# Mutations in a nanobody designed against a HigA2-like protein

Target, HigA2-like helix-turn-helix domain-containing protein: MSDEIYGSVWDALADTEQEAANLKARSALLFEIRKAVQGWGLSQEGAAKRLGLTRPRTNDLLRGKLAKFSLDALVNIAAAARLEIEIRVKDAA

Starting nanobody binder, numbered sequentially along its chain: QVQLQESGGGLVQPGGSLRLSCAASGDISNIIAMGWYRQSPGKQRELVATIIGDSIVLHVYSVKGRFTISRENAKNAWYLQMNSLKPEDTGVYYCHAKKFRGPESWGQGTQVTVSS

Modelled complex:
């Protein structure tokens, strides 16, 4: 009887933690990309050309519209901004 | 409010190495990114490297393979190991922290000079 409630609670907690981790990662990555792009001192059109993005897409980036960017998109934009992403994974023994 | 204190800057010859340290104190809760920026004379402050969470490192291409960022959670400290230094790495290096849905914080800066 209580097993179904226990499983549901733990599943919800795990999903919430995974969603929060994804949101935090995307938020931090978008923040750093925005700062790098703003630091170029280019017009929005100039930044768009350098990034290989449309002007509306670049505007979304510069205004920090996080909901418009998946993690995959941010990785690709980071590369276009000449920022390298390294993933550090601890090996199992 | 987060207080950040850098150390480890100095004068070094091309090809040399330096290790920068940053100690964080105050309200360190909810820091999601910890990194290093630099500002060369006449230029804008630029990202050098940052750790996002525990596993994602972002760094500018120009320091690839030469600079390594690390953190020491027990000491609330972050490090930048800078190897194979070049004159173009000269500038003021700032420790930087960003809180999730919160402000960024900066250290006072430490001078790094790479001179032949």
């Amino acid at each position: 009887m209580s097993d179904e409630i226990y499983g549901s609670v733990w599943d919800a907690l795990a999903d919430t933690e995974q969603e929060a981790a994804n949101l935090k990662a995307r938020s931090a990555l978008l923040f750093e990309i925005r700062k790098a792009v703003q630091g170029w001192g280019l017009s929005q059109e100039g930044a768009a050309k350098r990034l290989g993005l449309t002007r509306p897409r670049t505007n979304d980036l510069l205004r920090g519209k996080l909901a418009k960017f998946s993690l995959d998109a941010l990785v690709n934009i980071a590369a276009a901004a000449r920022l390298e992403i390294e993933i550090r994974v601890k090996d199992a023994a | 409010q987060v207080q950040l204190q850098e150390s480890g800057g100095g004068l070094v010859q091309p090809g040399g190495s330096l290790r920068l340290s940053c100690a964080a104190s105050g309200d360190i809760s909810n820091i999601i990114a910890m990194g290093w920026y630099r500002q060369s004379p006449g230029k804008q402050r630029e990202l050098v490297a940052t750790i996002i969470g525990d596993s994602i490192v972002l760094h500018v291409y120009s320091v690839k393979g030469r600079f390594t960022i690390s953190r020491e959670n027990a000491k609330n400290a972050w490090y930048l190991q800078m190897n194979s230094l070049k004159p173009e790495d000269t500038g003021v290096y700032y420790c930087h922290a960003k809180k999730f849905r919160g402000p960024e914080s900066w250290g006072q800066g430490t001078q790094v000079t790479v001179s032949s």

All structures here are modelled, and every effect on binding is a prediction, not a measurement.

## 1. I52P and L58R

With I52P and L58R in the starting binder, predicted affinity decreases sharply. Originally, Ile52 in CDR2 rests against target Ala28 and Leu29, while binder Leu58 contacts target Leu29, Glu32, Leu83 and Ile85. The mutant has no reliable placement on the target. Proline may distort CDR2, and arginine puts a charge in a mostly hydrophobic patch, but their effects cannot be separated.

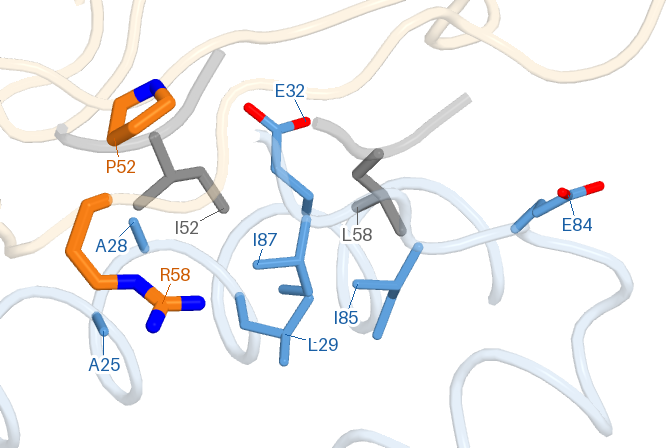
I52P and L58R overlaid on the earlier pose near target Ala28, Leu29, Glu32 and Ile85, with old side chains gray, new ones orange and target residues blue. Only one of the repeated predictions is pictured each time, with dashes for its possible hydrogen bonds; a bond that most other predictions lack is treated as absent in the text.

## 2. V57W and E104L

Together, V57W and E104L are predicted to destabilize the complex greatly. Binder Val57 forms a backbone hydrogen bond with target Glu86 and lies against target Arg88. In CDR3, Glu104 touches target Phe31 and forms a salt bridge with target Lys35. No dependable pose emerges for the mutant, perhaps because tryptophan is too bulky or because leucine cannot keep the charge pair.

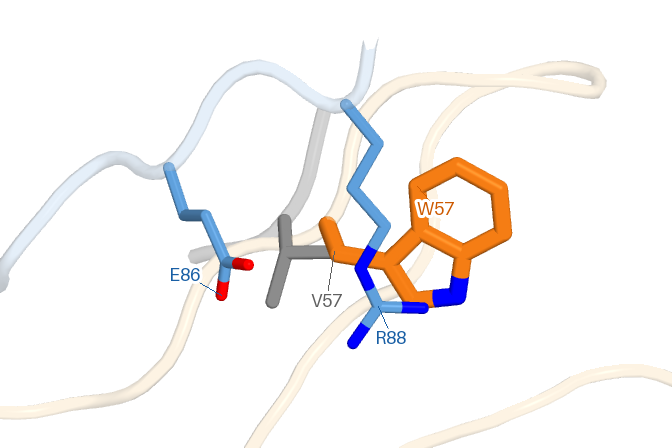
V57W placed on the earlier pose beside target Glu86 and Arg88.

## 3. L58F and K98Q

The combination of L58F and K98Q is predicted to be very harmful. Before mutation, binder Leu58 sits between a target helix and strand, and Lys98 in CDR3 leans on target Phe31. Afterwards, the binder's position is uncertain. A rigid ring may fit poorly in leucine's place, although losing the lysine could also be responsible.

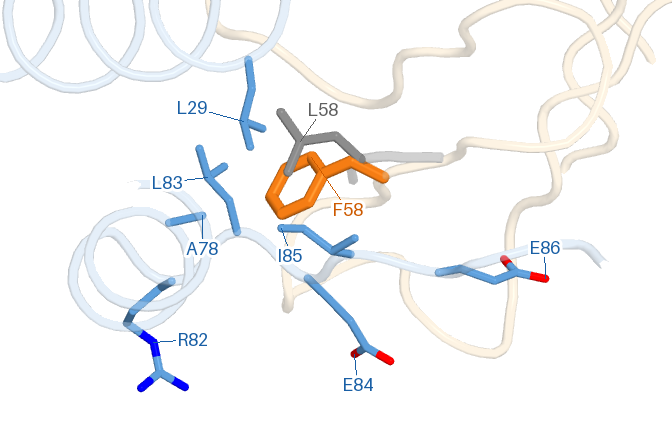
L58F superimposed on the earlier pose among target Leu29, Leu83 and Ile85.

## 4. G53L

With G53L alone, the modelled interface deteriorates severely. Binder Gly53 has no consistent target contact, whereas Leu53 touches target Ser27 and Phe31 and makes a backbone hydrogen bond to target Arg34. These contacts belong to a different pose, so they probably come at the expense of the original arrangement.

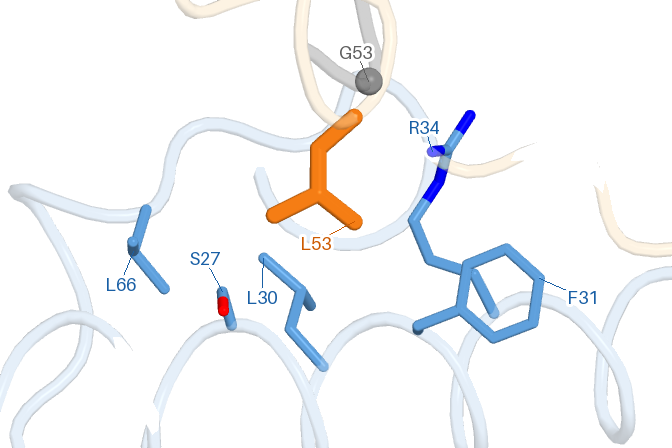
G53L near target Ser27, Phe31 and Arg34, with the old binder laid onto the new pose.

## 5. V57F and E104F

Introducing V57F and E104F decreases predicted affinity by a wide margin. The contacts of binder Val57 with target Glu86 and Arg88, and of binder Glu104 with target Phe31 and Lys35, give way to an unresolved binding mode. As in design 2, aromatic bulk and a lost acidic group are both plausible causes.

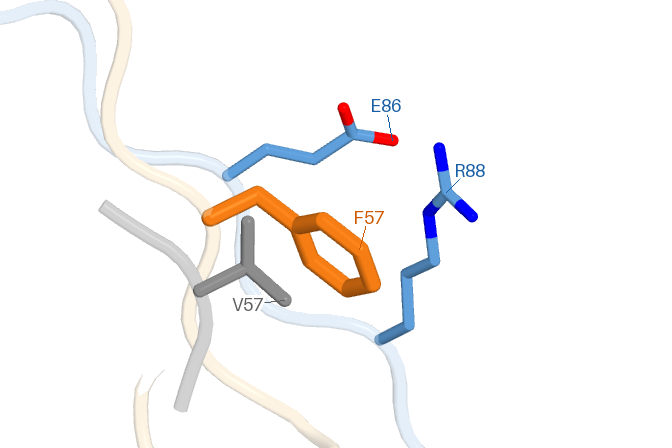
V57F beside target Glu86 and Arg88.

## 6. V57P

The single mutation V57P is predicted to destabilize the complex strongly. Binder Val57 pairs its backbone with that of Glu86 in a target strand, while the proline variant cannot be placed reliably. Proline lacks an amide hydrogen and restricts backbone geometry, which probably disrupts this pairing.

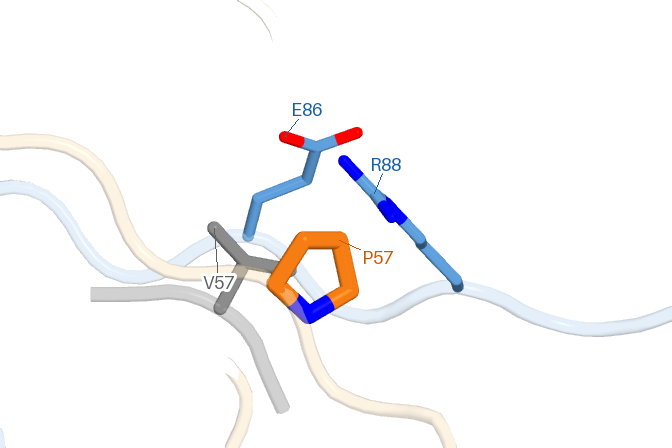
V57P overlaid on the earlier pose next to target Glu86 and Arg88.

## 7. I32L and I56V

Under I32L and I56V, the modelled interface deteriorates markedly. In CDR1, Leu32 keeps isoleucine's contacts with target Lys24 and Ala28 and adds target Ser27. Binder residue 56 still only grazes target Ile85, Glu86 and Ile87, and loses a faint contact with target Ala25. Elsewhere, binder His96 reaches target Phe31. These small differences do not explain so large a loss.

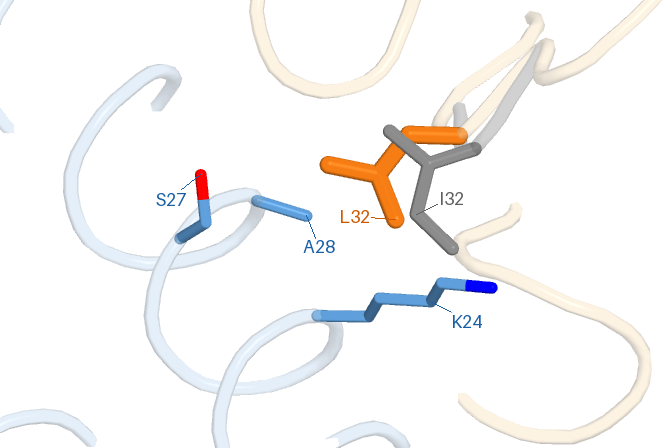
I32L with target Lys24, Ser27 and Ala28.

## 8. K98L

On its own, K98L is predicted to be highly harmful. Binder Lys98 lies against target Phe31, and with leucine there is no trustworthy pose. Lysine's long chain or its charge may suit the aromatic ring in a way that a shorter, branched hydrocarbon does not.

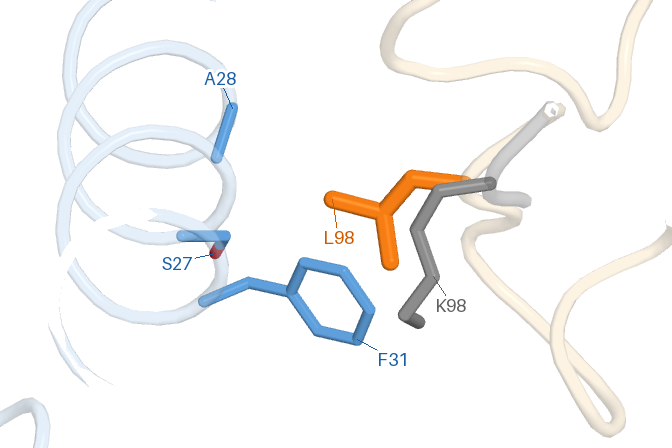
K98L near target Ser27, Ala28 and Phe31.

## 9. H59K

With H59K, predicted affinity increases. Like histidine, binder Lys59 rests on target Glu84 and hydrogen-bonds to it backbone to backbone. It also adds a salt bridge to target Glu86, although binder Lys64 loses its bridge to target Glu84. A flexible cation plausibly suits this acidic stretch of strand. The H59K variant becomes the working design.

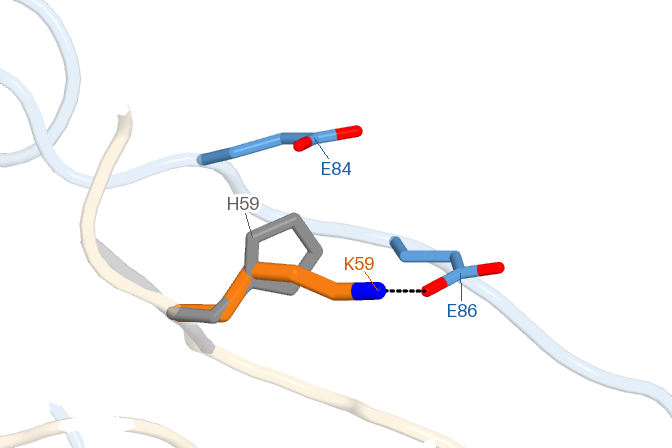
H59K beside target Glu84 and Glu86.

## 10. T50I, S55F and K59H

When T50I, S55F and the reversion K59H enter the working design, predicted affinity decreases steeply. Beforehand, binder Thr50 touches target Glu32, binder Ser55 pairs its backbone with target Arg88, and binder Lys59 engages target Glu84 and Glu86. The mutant adopts no clear pose. Losing the lysine may contribute, but this design does not isolate it.

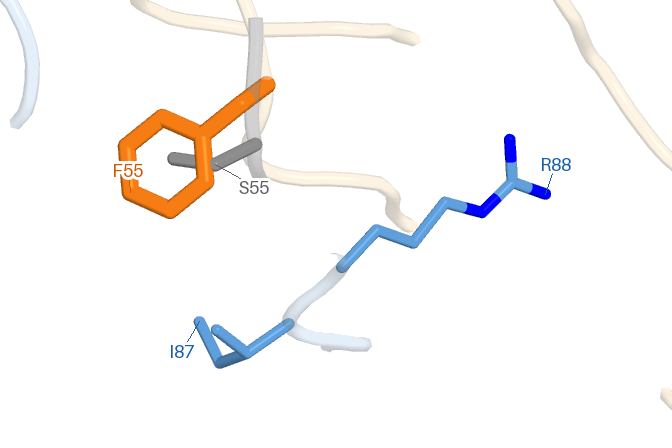
S55F placed on the earlier pose near target Ile87 and Arg88.

## 11. G53L, S55F and L58M

Combining G53L, S55F and L58M improves the modelled interface. Unlike glycine, binder Leu53 contacts target Lys24 and Ala25, and binder Phe55 retains the backbone bond to target Arg88. Binder Met58 keeps target Glu32, Leu83 and Ile85 but gives up Leu29. The salt bridge from binder Lys59 to target Glu86 disappears.

Added packing on the helix may help, but no single mutation can be credited. Because G53L alone is predicted to be very harmful, its effect appears to depend on its neighbours. All three mutations join the working design.

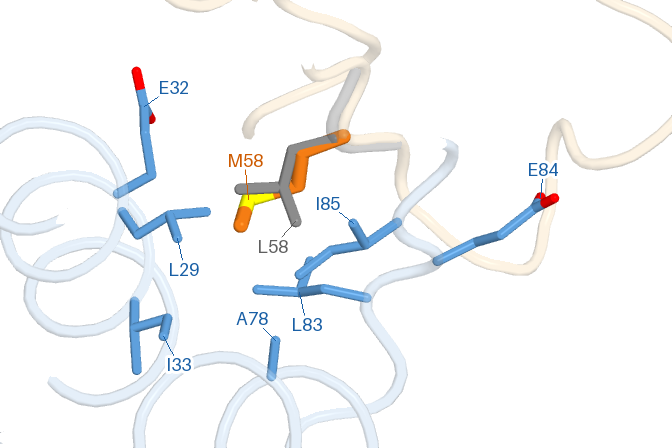
L58M among target Leu29, Glu32, Leu83 and Ile85.

## 12. V57E

V57E is predicted to destabilize the complex. Binder Glu57 preserves valine's backbone bond to target Glu86 and its contact with target Arg88, and gains a salt bridge to that arginine. However, its carboxylate also approaches that of target Glu86. Repulsion may outweigh the new attraction, and Val57 stays.

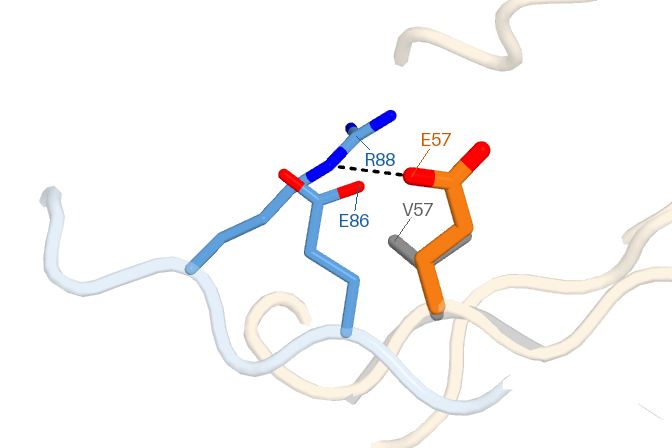
V57E with target Glu86 and Arg88.

## 13. K59R

K59R is predicted to be harmless, with no clear benefit. Binder Arg59 keeps the backbone bond and packing with target Glu84 and adds salt bridges to target Glu84 and Glu86. It also comes close to the positive charge of target Arg88, which may cancel the gain. The working design retains Lys59.

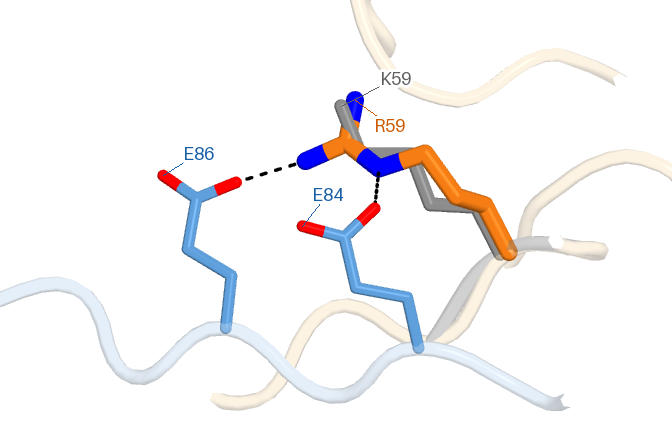
K59R next to target Glu84 and Glu86.

## 14. A33V and T50I

The pair A33V and T50I is predicted to stabilize the complex. Binder Ala33 only brushes target Ala28, whereas Val33 settles against target Ala28 and Glu32. Binder Ile50 touches target Glu32, as threonine does. Elsewhere, binder Met58 gains target Ile33, binder His96 hydrogen-bonds to target Glu32, and binder Trp106 meets target Lys35. The larger aliphatic side chains may together fit the helix more closely, and both are carried forward.

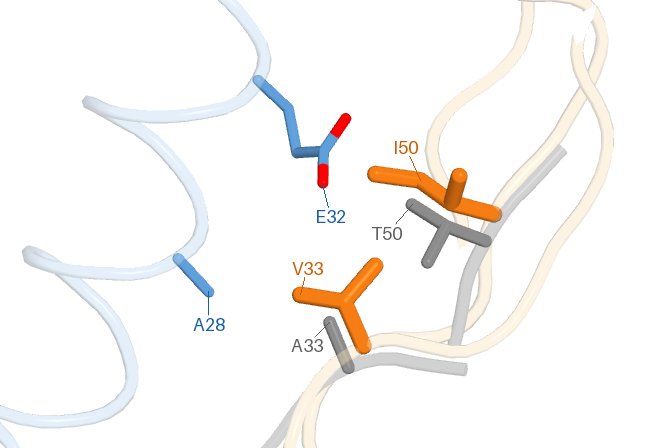
A33V and T50I beside target Ala28 and Glu32.

## 15. K59H

Applied alone, K59H greatly decreases predicted affinity. Binder Lys59 makes a backbone bond to target Glu84, and with histidine the binding mode becomes uncertain. Positive charge near the acidic strand may matter, but the contacts do not explain the size of the loss: Lys59 has no salt bridge in the working design, and the starting binder accommodates histidine.

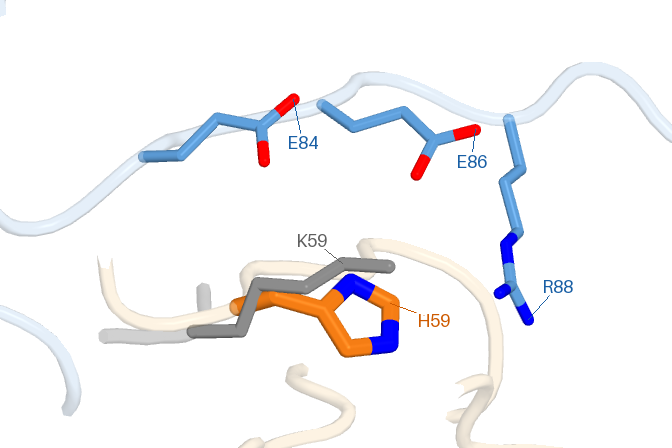
K59H superimposed on the earlier pose near target Glu84, Glu86 and Arg88.

## 16. V33P and K59H

With V33P and K59H, the modelled interface deteriorates drastically. Binder Val33 contacts target Ala28 and Glu32, and binder Lys59 bonds to target Glu84, but neither replacement holds a consistent contact. Binder Ile32, Leu53 and His96 also lose target Ala28, Lys24 and Glu32, respectively. Since K59H alone causes a large predicted loss, proline's share is unknown.

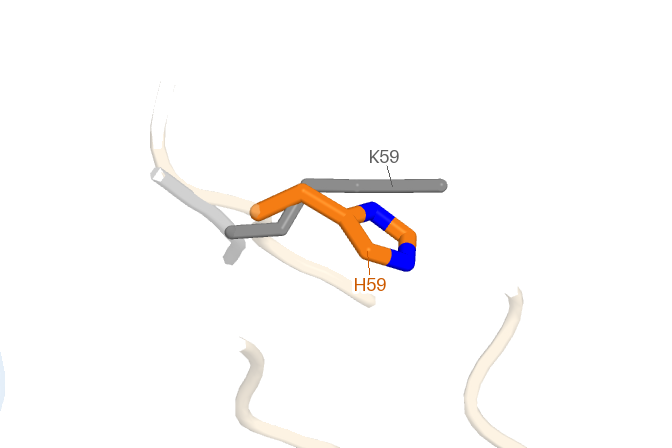
K59H with the old binder laid onto the new pose and no target residue near enough to draw.

## 17. I32E and K59H

Pairing I32E with K59H is predicted to be severely harmful. In the working design, binder Ile32 lies against target Lys24 and Ala28, and binder Lys59 pairs with target Glu84. The mutant cannot be positioned with confidence. Glutamate may replace the nonpolar packing poorly, but K59H could account for the result by itself.

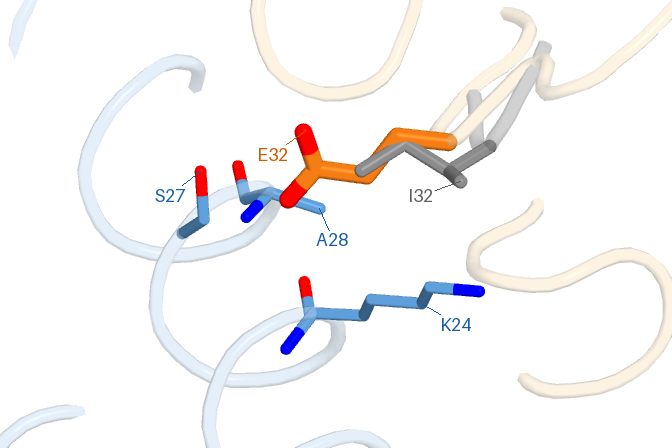
I32E overlaid on the earlier pose beside target Lys24, Ser27 and Ala28.

## 18. I52V

After I52V, predicted affinity is essentially unchanged. Binder Val52 keeps target Ala28 but loses target Leu29, which binder Met58 now contacts, and binder Val60 gains target Leu83. Neighbouring side chains seem to compensate for the shorter residue. Ile52 remains in the working design.

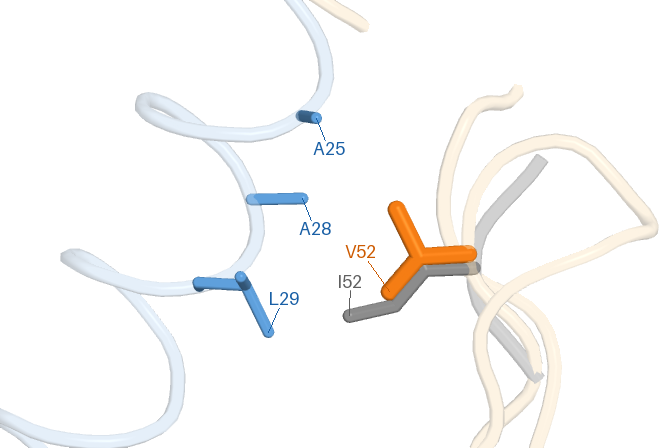
I52V near target Ala25, Ala28 and Leu29.

## 19. I32V and F100P

I32V with F100P is predicted to destabilize the complex severely. Binder residue 32 leaves target Lys24 and Ala28 for target Tyr6. Binder Phe100 covers target Leu23, Lys24 and Ser27, whereas Pro100 merely skims target Tyr6 and Gly7. Binder Val33 loses target Ala28, while binder Arg101 and Glu104 gain packing against target Gly7 and Lys35, respectively. The loops appear to shift toward the target's N-terminus, though neither mutation can be singled out.

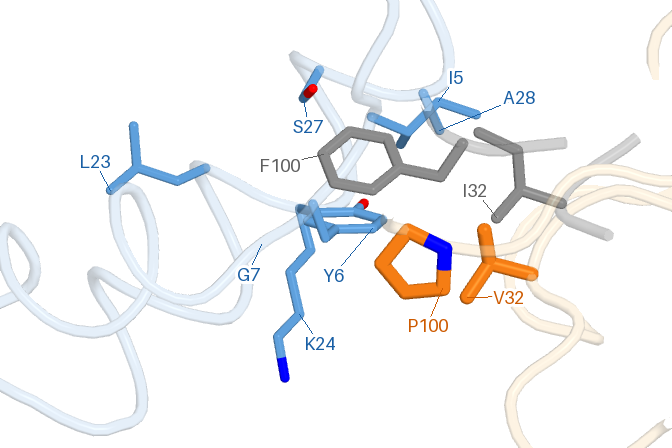
I32V and F100P with target Tyr6, Gly7, Leu23, Lys24, Ser27 and Ala28.

## Final design and what the predictions favor

The best design overall is design 14, which carries A33V, T50I, G53L, S55F, L58M and H59K. Its interface is modelled with confidence and improves greatly on that of the starting binder.

Final sequence: QVQLQESGGGLVQPGGSLRLSCAASGDISNIIVMGWYRQSPGKQRELVAIIILDFIVMKVYSVKGRFTISRENAKNAWYLQMNSLKPEDTGVYYCHAKKFRGPESWGQGTQVTVSS

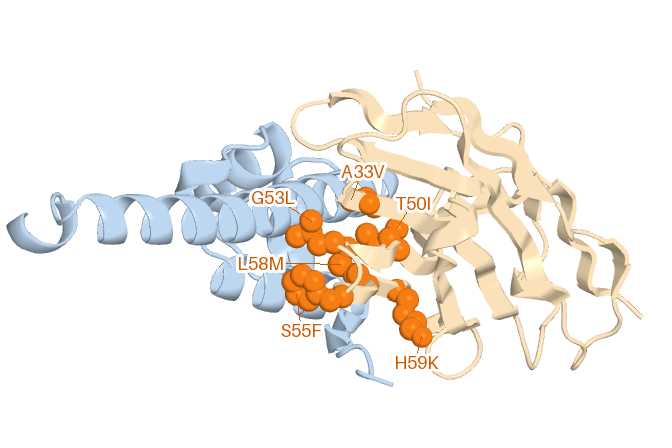
The whole final complex, with the target pale blue, the binder pale orange and side chains that differ from the start as orange spheres.

The predictions favor a binder that grips both a strand and a helix of the target. Along the strand and its adjoining loop, binder Phe55, Val57, Lys59 and Tyr61 pair their backbones with target Arg88, Glu86, Glu84 and Arg82, respectively. Valine is the preferred residue among those tried at binder position 57, and position 59 favors a cation, either lysine or arginine.

Against the helix, the models favor aliphatic side chains at binder positions 32, 33, 50 and 52, with isoleucine and valine about equal at 52. Binder Met58 spans helix and strand, and Leu53 is favored only in the company of Phe55 and Met58. Binder Tyr37 and His96 hydrogen-bond to target Glu32, while binder Lys98, Phe100 and Glu104 engage target Phe31, Leu23 and Lys35, respectively.

The predictions argue against proline or glutamate at binder position 57, leucine at 98 and a return to histidine at 59. Aromatic residues at 57, arginine or phenylalanine at 58, hydrophobic residues at 104, replacements of Ile32, and proline at 33, 52 or 100 are also disfavored, although that evidence comes only from combined mutations.